Substitutions in a nanobody designed against a UPF0033 domain

The target was a UPF0033 domain-containing protein from Alphaproteobacteria: MKKSDFTGLKCPLPVLKAKRVIKKMKQGESHQFLSDDPGSPIDFSHLCEVENLELNFVKTNGIFLFNIRKR

The starting nanobody was: QVQLQESGGGLVQAGGSLRVSCAASGRDFYPAAMAWFRQAPGKEREFLAAMSFLGRAGYGDSVRGRFTISRDYAKNSVDLQLDGLRPEDTAVYYCAAASYFSRSYSPSSFDYWGQGTQVTVSS

Folding the sequences together gives this model.
């Protein structure tokens, strides 16, 4: 699974950069995005609901790991 | 590994109330959707309620007005308040989670399942 590290970036940059990566993803492809911005859970959840993307995430050591799959 | 764990089941008299809770054990895990189902002996698994991470909720027709789904972000749990319980509500209550909030509410749309908690309503 490919990963993009957006730690250190503040809202809305992690979700905006994730949108560019997602645009290039194929149907069924998964990608992990890392962020430590506290606004990211809301931003990524909203993005995935609007764009009909699969999402789950975990928080570990102050970092969110968003697992996104294009349906 | 992420596992869903239900709690709050038990024995209650008809007309009573229970609150069942669901949390991921072992880590801070946040799926896109969480739901409650139930299964009585000899019946198919029945959808009760679902809630997205952002708080959108949906309910099955059979529980309209009696059951309420809620999310506790501090505890990272999703709870189902069971009010006005009747003997026909006796079942194993299952928590489920999915990576996508589908309005189909089919069991096949859910990737993670708990072991279930027994709710028994005596007459």
């Amino acid at each position: 699974m490919k990963k993009s590290d957006f730690t250190g970036l503040k809202c809305p940059l992690p979700v905006l950069k994730a949108k560019r990566v997602i645009k290039k993803m194929k149907q069924g492809e998964s990608h992990q995005f890392l962020s430590d911005d506290p606004g990211s859970p809301i931003d990524f959840s909203h993005l995935c609901e609007v764009e009909n993307l699969e999402l789950n995430f975990v928080k570990t050591n102050g970092i969110f790991l968003f697992n996104i799959r294009k349906r | 590994q992420v596992q869903l764990q239900e709690s709050g089941g038990g024995l209650v008299q008809a007309g009573g109330s229970l609150r069942v809770s669901c949390a991921a054990s072992g880590r801070d895990f946040y799926p896109a959707a969480m739901a409650w189902f139930r299964q009585a002996p000899g019946k198919e698994r029945e959808f009760l309620a679902a809630m997205s991470f952002l708080g959108r909720a949906g309910y099955g027709d059979s529980v309209r007005g009696r059951f309420t789904i809620s999310r506790d972000y501090a505890k990272n749990s999703v709870d189902l308040q069971l009010d006005g319980l009747r003997p026909e509500d006796t079942a194993v209550y299952y928590c489920a989670a999915a990576s996508y909030f589908s309005r189909s509410y089919s069991p096949s749309s859910f990737d993670y399942w708990g072991q279930g908690t027994q709710v028994t309503v005596s007459s």

The site comprised a target helix, bearing Pro41, Ser45, His46 and Glu49, a strand from Glu54 to Lys59, and loop residues Asn52 and Arg71. The nanobody, numbered sequentially, met the strand with CDR1, the helix with CDR2, and the strand and loops with CDR3. All structures and binding effects were predicted by computer, not measured. Each variant was compared with the parent sequence, the best design up to that point.

The first variant, Leu54Ser with Tyr100Pro, ranked worse and had no reliable pose. In the parent, Leu54 lay against the target's Ser45, His46 and Glu49, while Tyr100 packed against and hydrogen-bonded to target Asn52 and Arg71. Both replacements offered less surface, and proline also constrains the backbone.

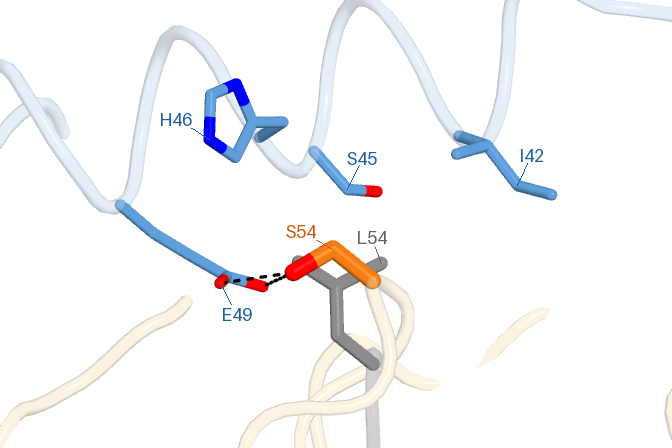
Leu54Ser near Ser45, His46 and Glu49, with the old side chain gray, the new one orange and target residues blue. These views use one predicted model apiece and draw its polar contacts as dashes; a bond that most other predictions lack is treated as absent in the text.

Ala98Val with Tyr100Phe, in CDR3, ranked better and became the parent sequence. Neither residue at 98 steadily touched the target. Phe100 still leaned on target Arg71 but, lacking the hydroxyl, gave up tyrosine's hydrogen bonds; its packing against Asn52 also went. The binder's Phe53 lost contact with Ser45, and its Ser99 lost a hydrogen bond to Asn56. These losses did not explain the gain.

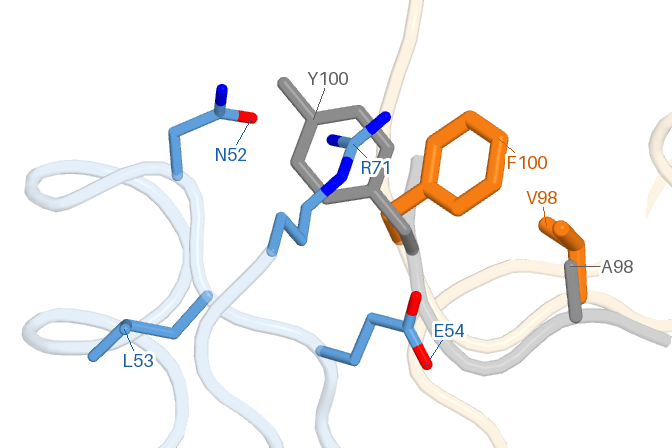
Tyr100Phe and Ala98Val near target Asn52, Glu54 and Arg71.

Phe29Asn with Arg56Lys gave a far poorer predicted binder, which could not be placed with confidence. Phe29 had covered the target's Asn56 and Val58, a job ill suited to a small polar amide. Arg56 had formed a salt bridge with target Glu49; lysine keeps the charge but not arginine's broad hydrogen-bonding group.

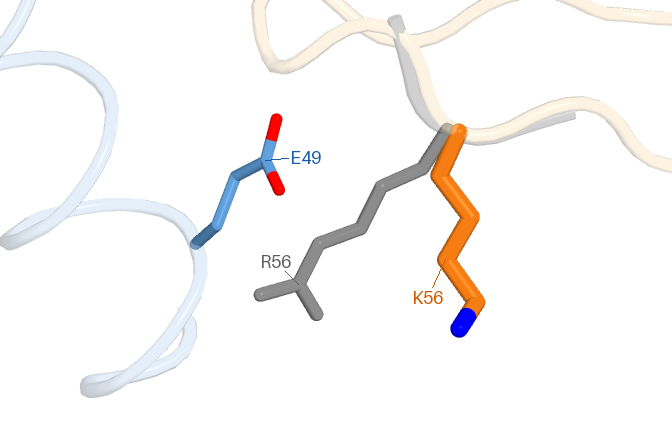
Arg56Lys beside target Glu49, overlaid on the parent's pose.

Phe53Tyr with Ser99Asn ranked about the same, so the parent stayed. Tyrosine packed against target Pro41 and Phe57 as phenylalanine had, suggesting room for a hydroxyl. Asn99 kept serine's contact with target Glu54 and its backbone hydrogen bond to Leu55, and added packing against Leu55.

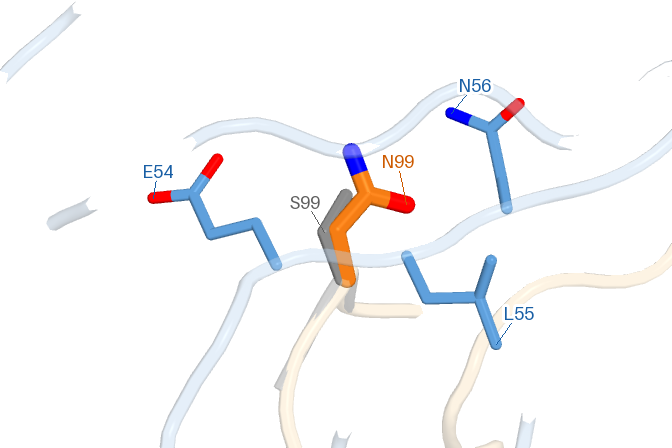
Ser99Asn beside target Glu54, Leu55 and Asn56.

The variant carrying Ser52Asn and Ser99Lys was expected to be a much weaker binder, and its position was uncertain. Ser52 had no steady contact in this parent, but Ser99 sat directly against the target strand at Glu54 and Leu55. A long lysine may have crowded that backbone pairing, despite the acidic Glu54 nearby.

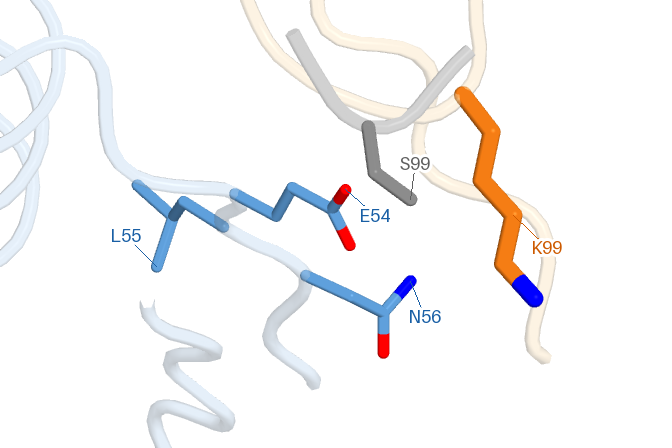
Ser99Lys beside target Glu54, Leu55 and Asn56.

Tyr30Trp with Ala32Leu ranked far worse, with no dependable model of the complex. Both CDR1 residues had made backbone hydrogen bonds to the target strand, Tyr30 to Phe57, which it also packed against, and Ala32 to Leu55. Such bonds require close approach, which bulkier side chains could have prevented.

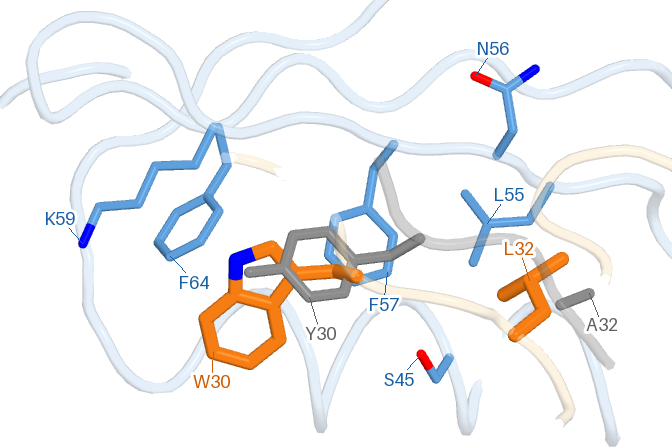
Tyr30Trp and Ala32Leu near target Leu55, Asn56 and Phe57.

Phe29Leu with Phe53Leu made a much poorer predicted binder that did not dock convincingly. The rings had rested on target Asn56 and Val58, and on Pro41 and Phe57, respectively. Leucine is also hydrophobic, so flat shape or size probably mattered at one position or both.

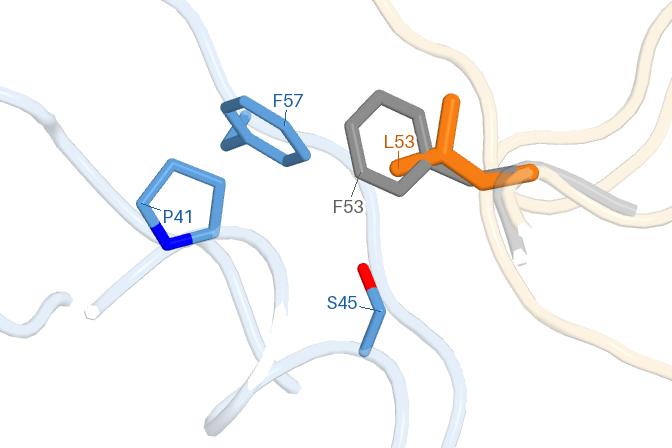
Phe53Leu near target Pro41, Ser45 and Phe57, overlaid on the parent's pose.

With Phe53Pro and Ser99Asn, the design ranked far worse and had no clear placement. Asn99 had already been seen to preserve the bond to target Leu55, making proline the likelier cause. Its short ring could hardly span target Pro41 and Phe57, and may have distorted CDR2.

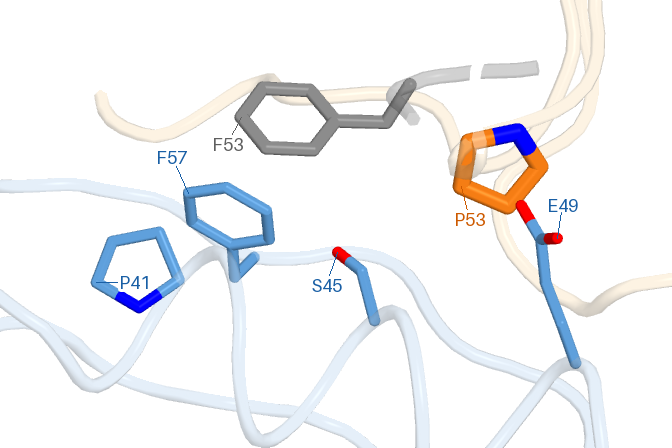
Phe53Pro near target Pro41, Ser45 and Phe57, overlaid on the parent's pose.

Phe53Met with Leu54Phe was expected to bind far more weakly, and no trustworthy pose emerged. A flexible chain replaced the ring against target Pro41 and Phe57, while a rigid ring replaced the leucine against Ser45 and His46. Keeping both positions hydrophobic was apparently not enough.

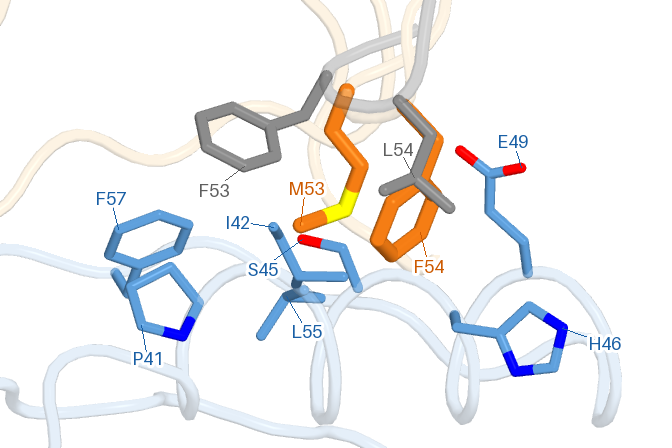
Leu54Phe and Phe53Met near target Pro41, Ser45, His46 and Phe57, overlaid on the parent's pose.

Ser52Asn with Ser99Arg also ranked far worse, leaving the binding mode unresolved. Like lysine, arginine may have been too long where serine met target Glu54 and Leu55. Both variants carried Asn52 in the binder, however, so that substitution could equally have been responsible.

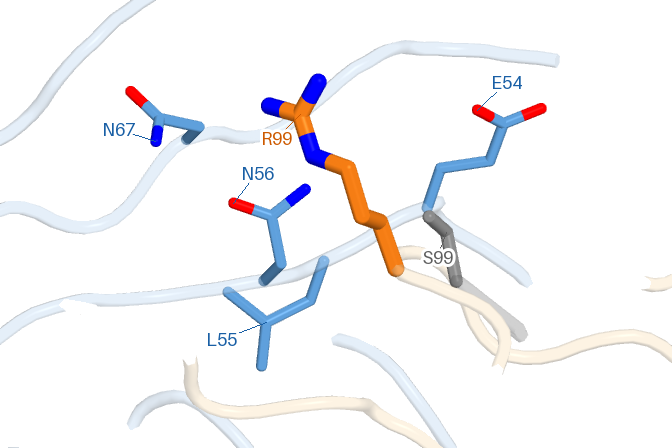
Ser99Arg near target Glu54, Leu55 and Asn56, overlaid on the parent's pose.

Val98Ala with Ser99Asn yielded a better predicted binder and became the parent sequence, retaining Phe100. The restored Ala98 made no steady target contact. Asn99 gave up serine's packing against target Glu54, kept the backbone bond to Leu55 and hydrogen-bonded to Asn56, a natural partner for an amide. The binder's Phe100 also regained contact with target Asn52. Asn99 had brought no gain alongside Tyr53 and Val98, so the credit belonged to the combination.

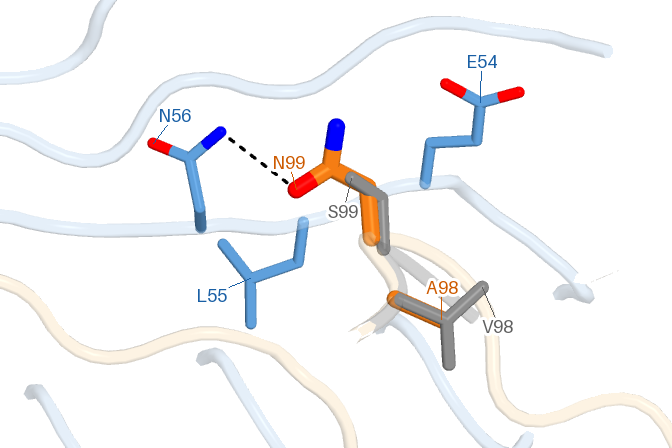
Ser99Asn and Val98Ala near target Glu54, Leu55 and Asn56.

Tyr30Ser with Leu54Phe ranked far worse than this new parent and lacked a credible pose. Serine removed the ring that had lain on target Phe57. Leu54 had fitted against Ile42, Ser45, His46 and Glu49 of the target helix, a surface that may not accommodate phenylalanine.

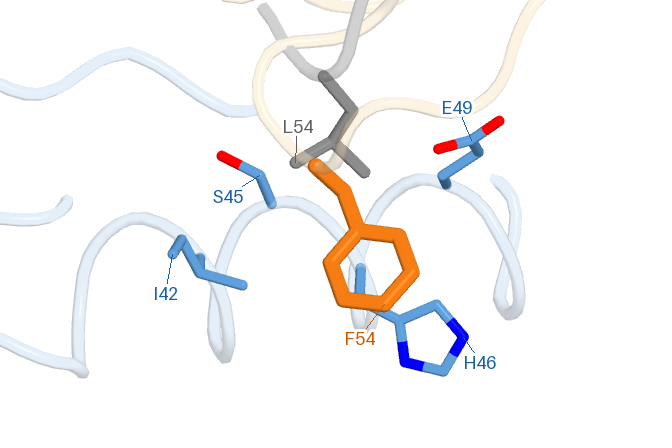
Leu54Phe beside target Ile42, Ser45, His46 and Glu49.

Asp28Ser with Phe53Arg was a far poorer predicted binder, with an uncertain orientation. Asp28 had bonded to target Lys59 through its backbone, which serine could in principle still do. Arginine seemed the harsher change, putting a charge where Phe53 had met the largely nonpolar patch of target Pro41, Ser45 and Phe57.

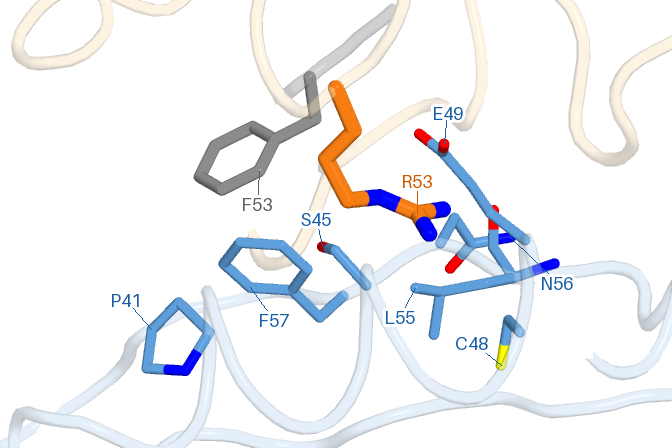
Phe53Arg near target Pro41, Ser45 and Phe57, overlaid on the parent's pose.

Phe29Thr with Asn99Phe ranked much worse, and the nanobody found no convincing position. Threonine offered less cover for target Asn56 and Val58. Phenylalanine at 99 could not make the side-chain hydrogen bond to Asn56, and its bulk may have disturbed the pairing with Leu55.

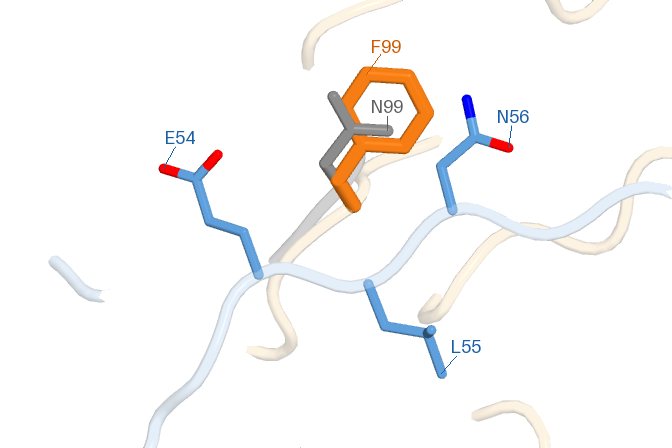
Asn99Phe beside target Glu54, Leu55 and Asn56.

Ala32Lys with Ser52Asp was expected to be a much weaker binder and could not be reliably placed. In this parent, Ser52 hydrogen-bonded to target Glu49, which an aspartate would tend to repel. Lysine added bulk where the small Ala32 had paired with the backbone of target Leu55.

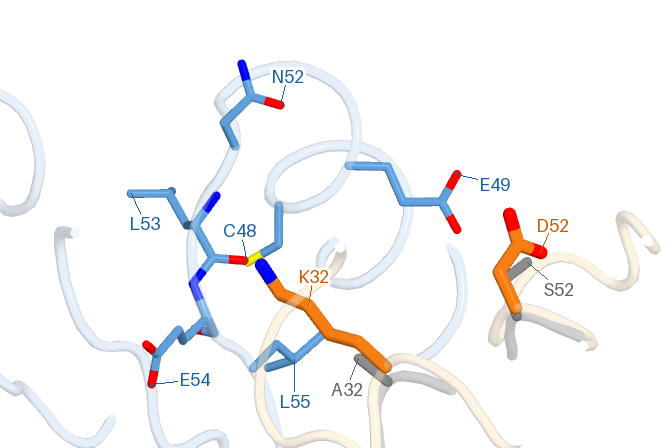
Ala32Lys and Ser52Asp near target Glu49 and Leu55, overlaid on the parent's pose.

Leu54Gln with Arg56Asn ranked far worse. Of leucine's partners on the target helix, Gln54 retained only Ser45. The shorter, neutral asparagine merely grazed target Glu49, so the salt bridge was gone, and the binder's Phe29 lost contact with Val58. A looser hold on the helix probably unsettled the wider interface.

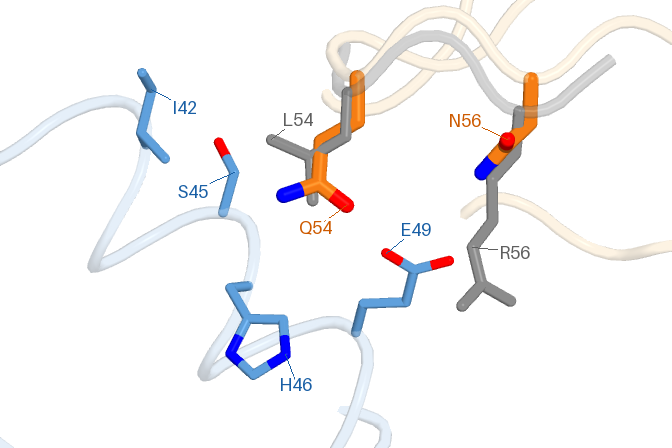
Leu54Gln and Arg56Asn beside target Ile42, Ser45, His46 and Glu49.

Asn99Met with Tyr112Arg produced a much poorer predicted binder without a well-defined pose. Methionine lacked the amide that had bonded to target Asn56. Tyr112 had only brushed that residue, so any harm from arginine was not evident from the contacts.

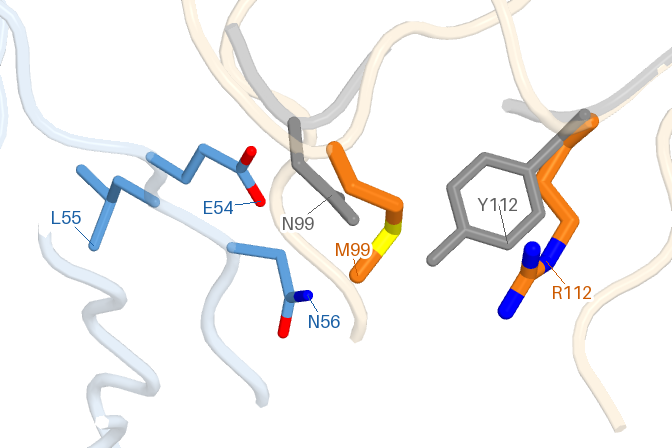
Asn99Met and Tyr112Arg near target Glu54, Leu55 and Asn56, overlaid on the parent's pose.

The best design overall carried Ser99Asn and Tyr100Phe. It ranked far better than the start, and its interface was predicted with moderate confidence.

Its sequence was: QVQLQESGGGLVQAGGSLRVSCAASGRDFYPAAMAWFRQAPGKEREFLAAMSFLGRAGYGDSVRGRFTISRDYAKNSVDLQLDGLRPEDTAVYYCAAANFFSRSYSPSSFDYWGQGTQVTVSS

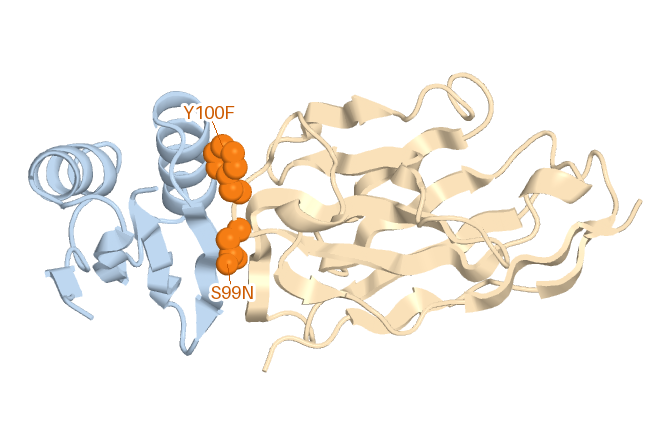
The final complex, with the target pale blue, the binder pale orange and the side chains that differ from the start as orange spheres.

Substitutions were always made in pairs, so preferences at single positions remained inferences. Along the target strand, the predictions favored backbone pairing through binder positions 28, 30, 32 and 99, with a small residue at 32 and a compact polar one at 99, best seen as asparagine bonding to target Asn56. They favored aromatic rings at 29 over target Val58, at 30 against Phe57, at 53 against Pro41 and Phe57, and at 100 against Arg71, where a hydroxyl appeared dispensable.

On the target helix, they favored the binder's Leu54 for packing, with Ser52 and Arg56 engaging Glu49. They argued against large side chains at 32 or 99, non-aromatic residues at 29 or 53, a polar residue or a ring at 54, and a negative charge or loss of arginine opposite the target's Glu49.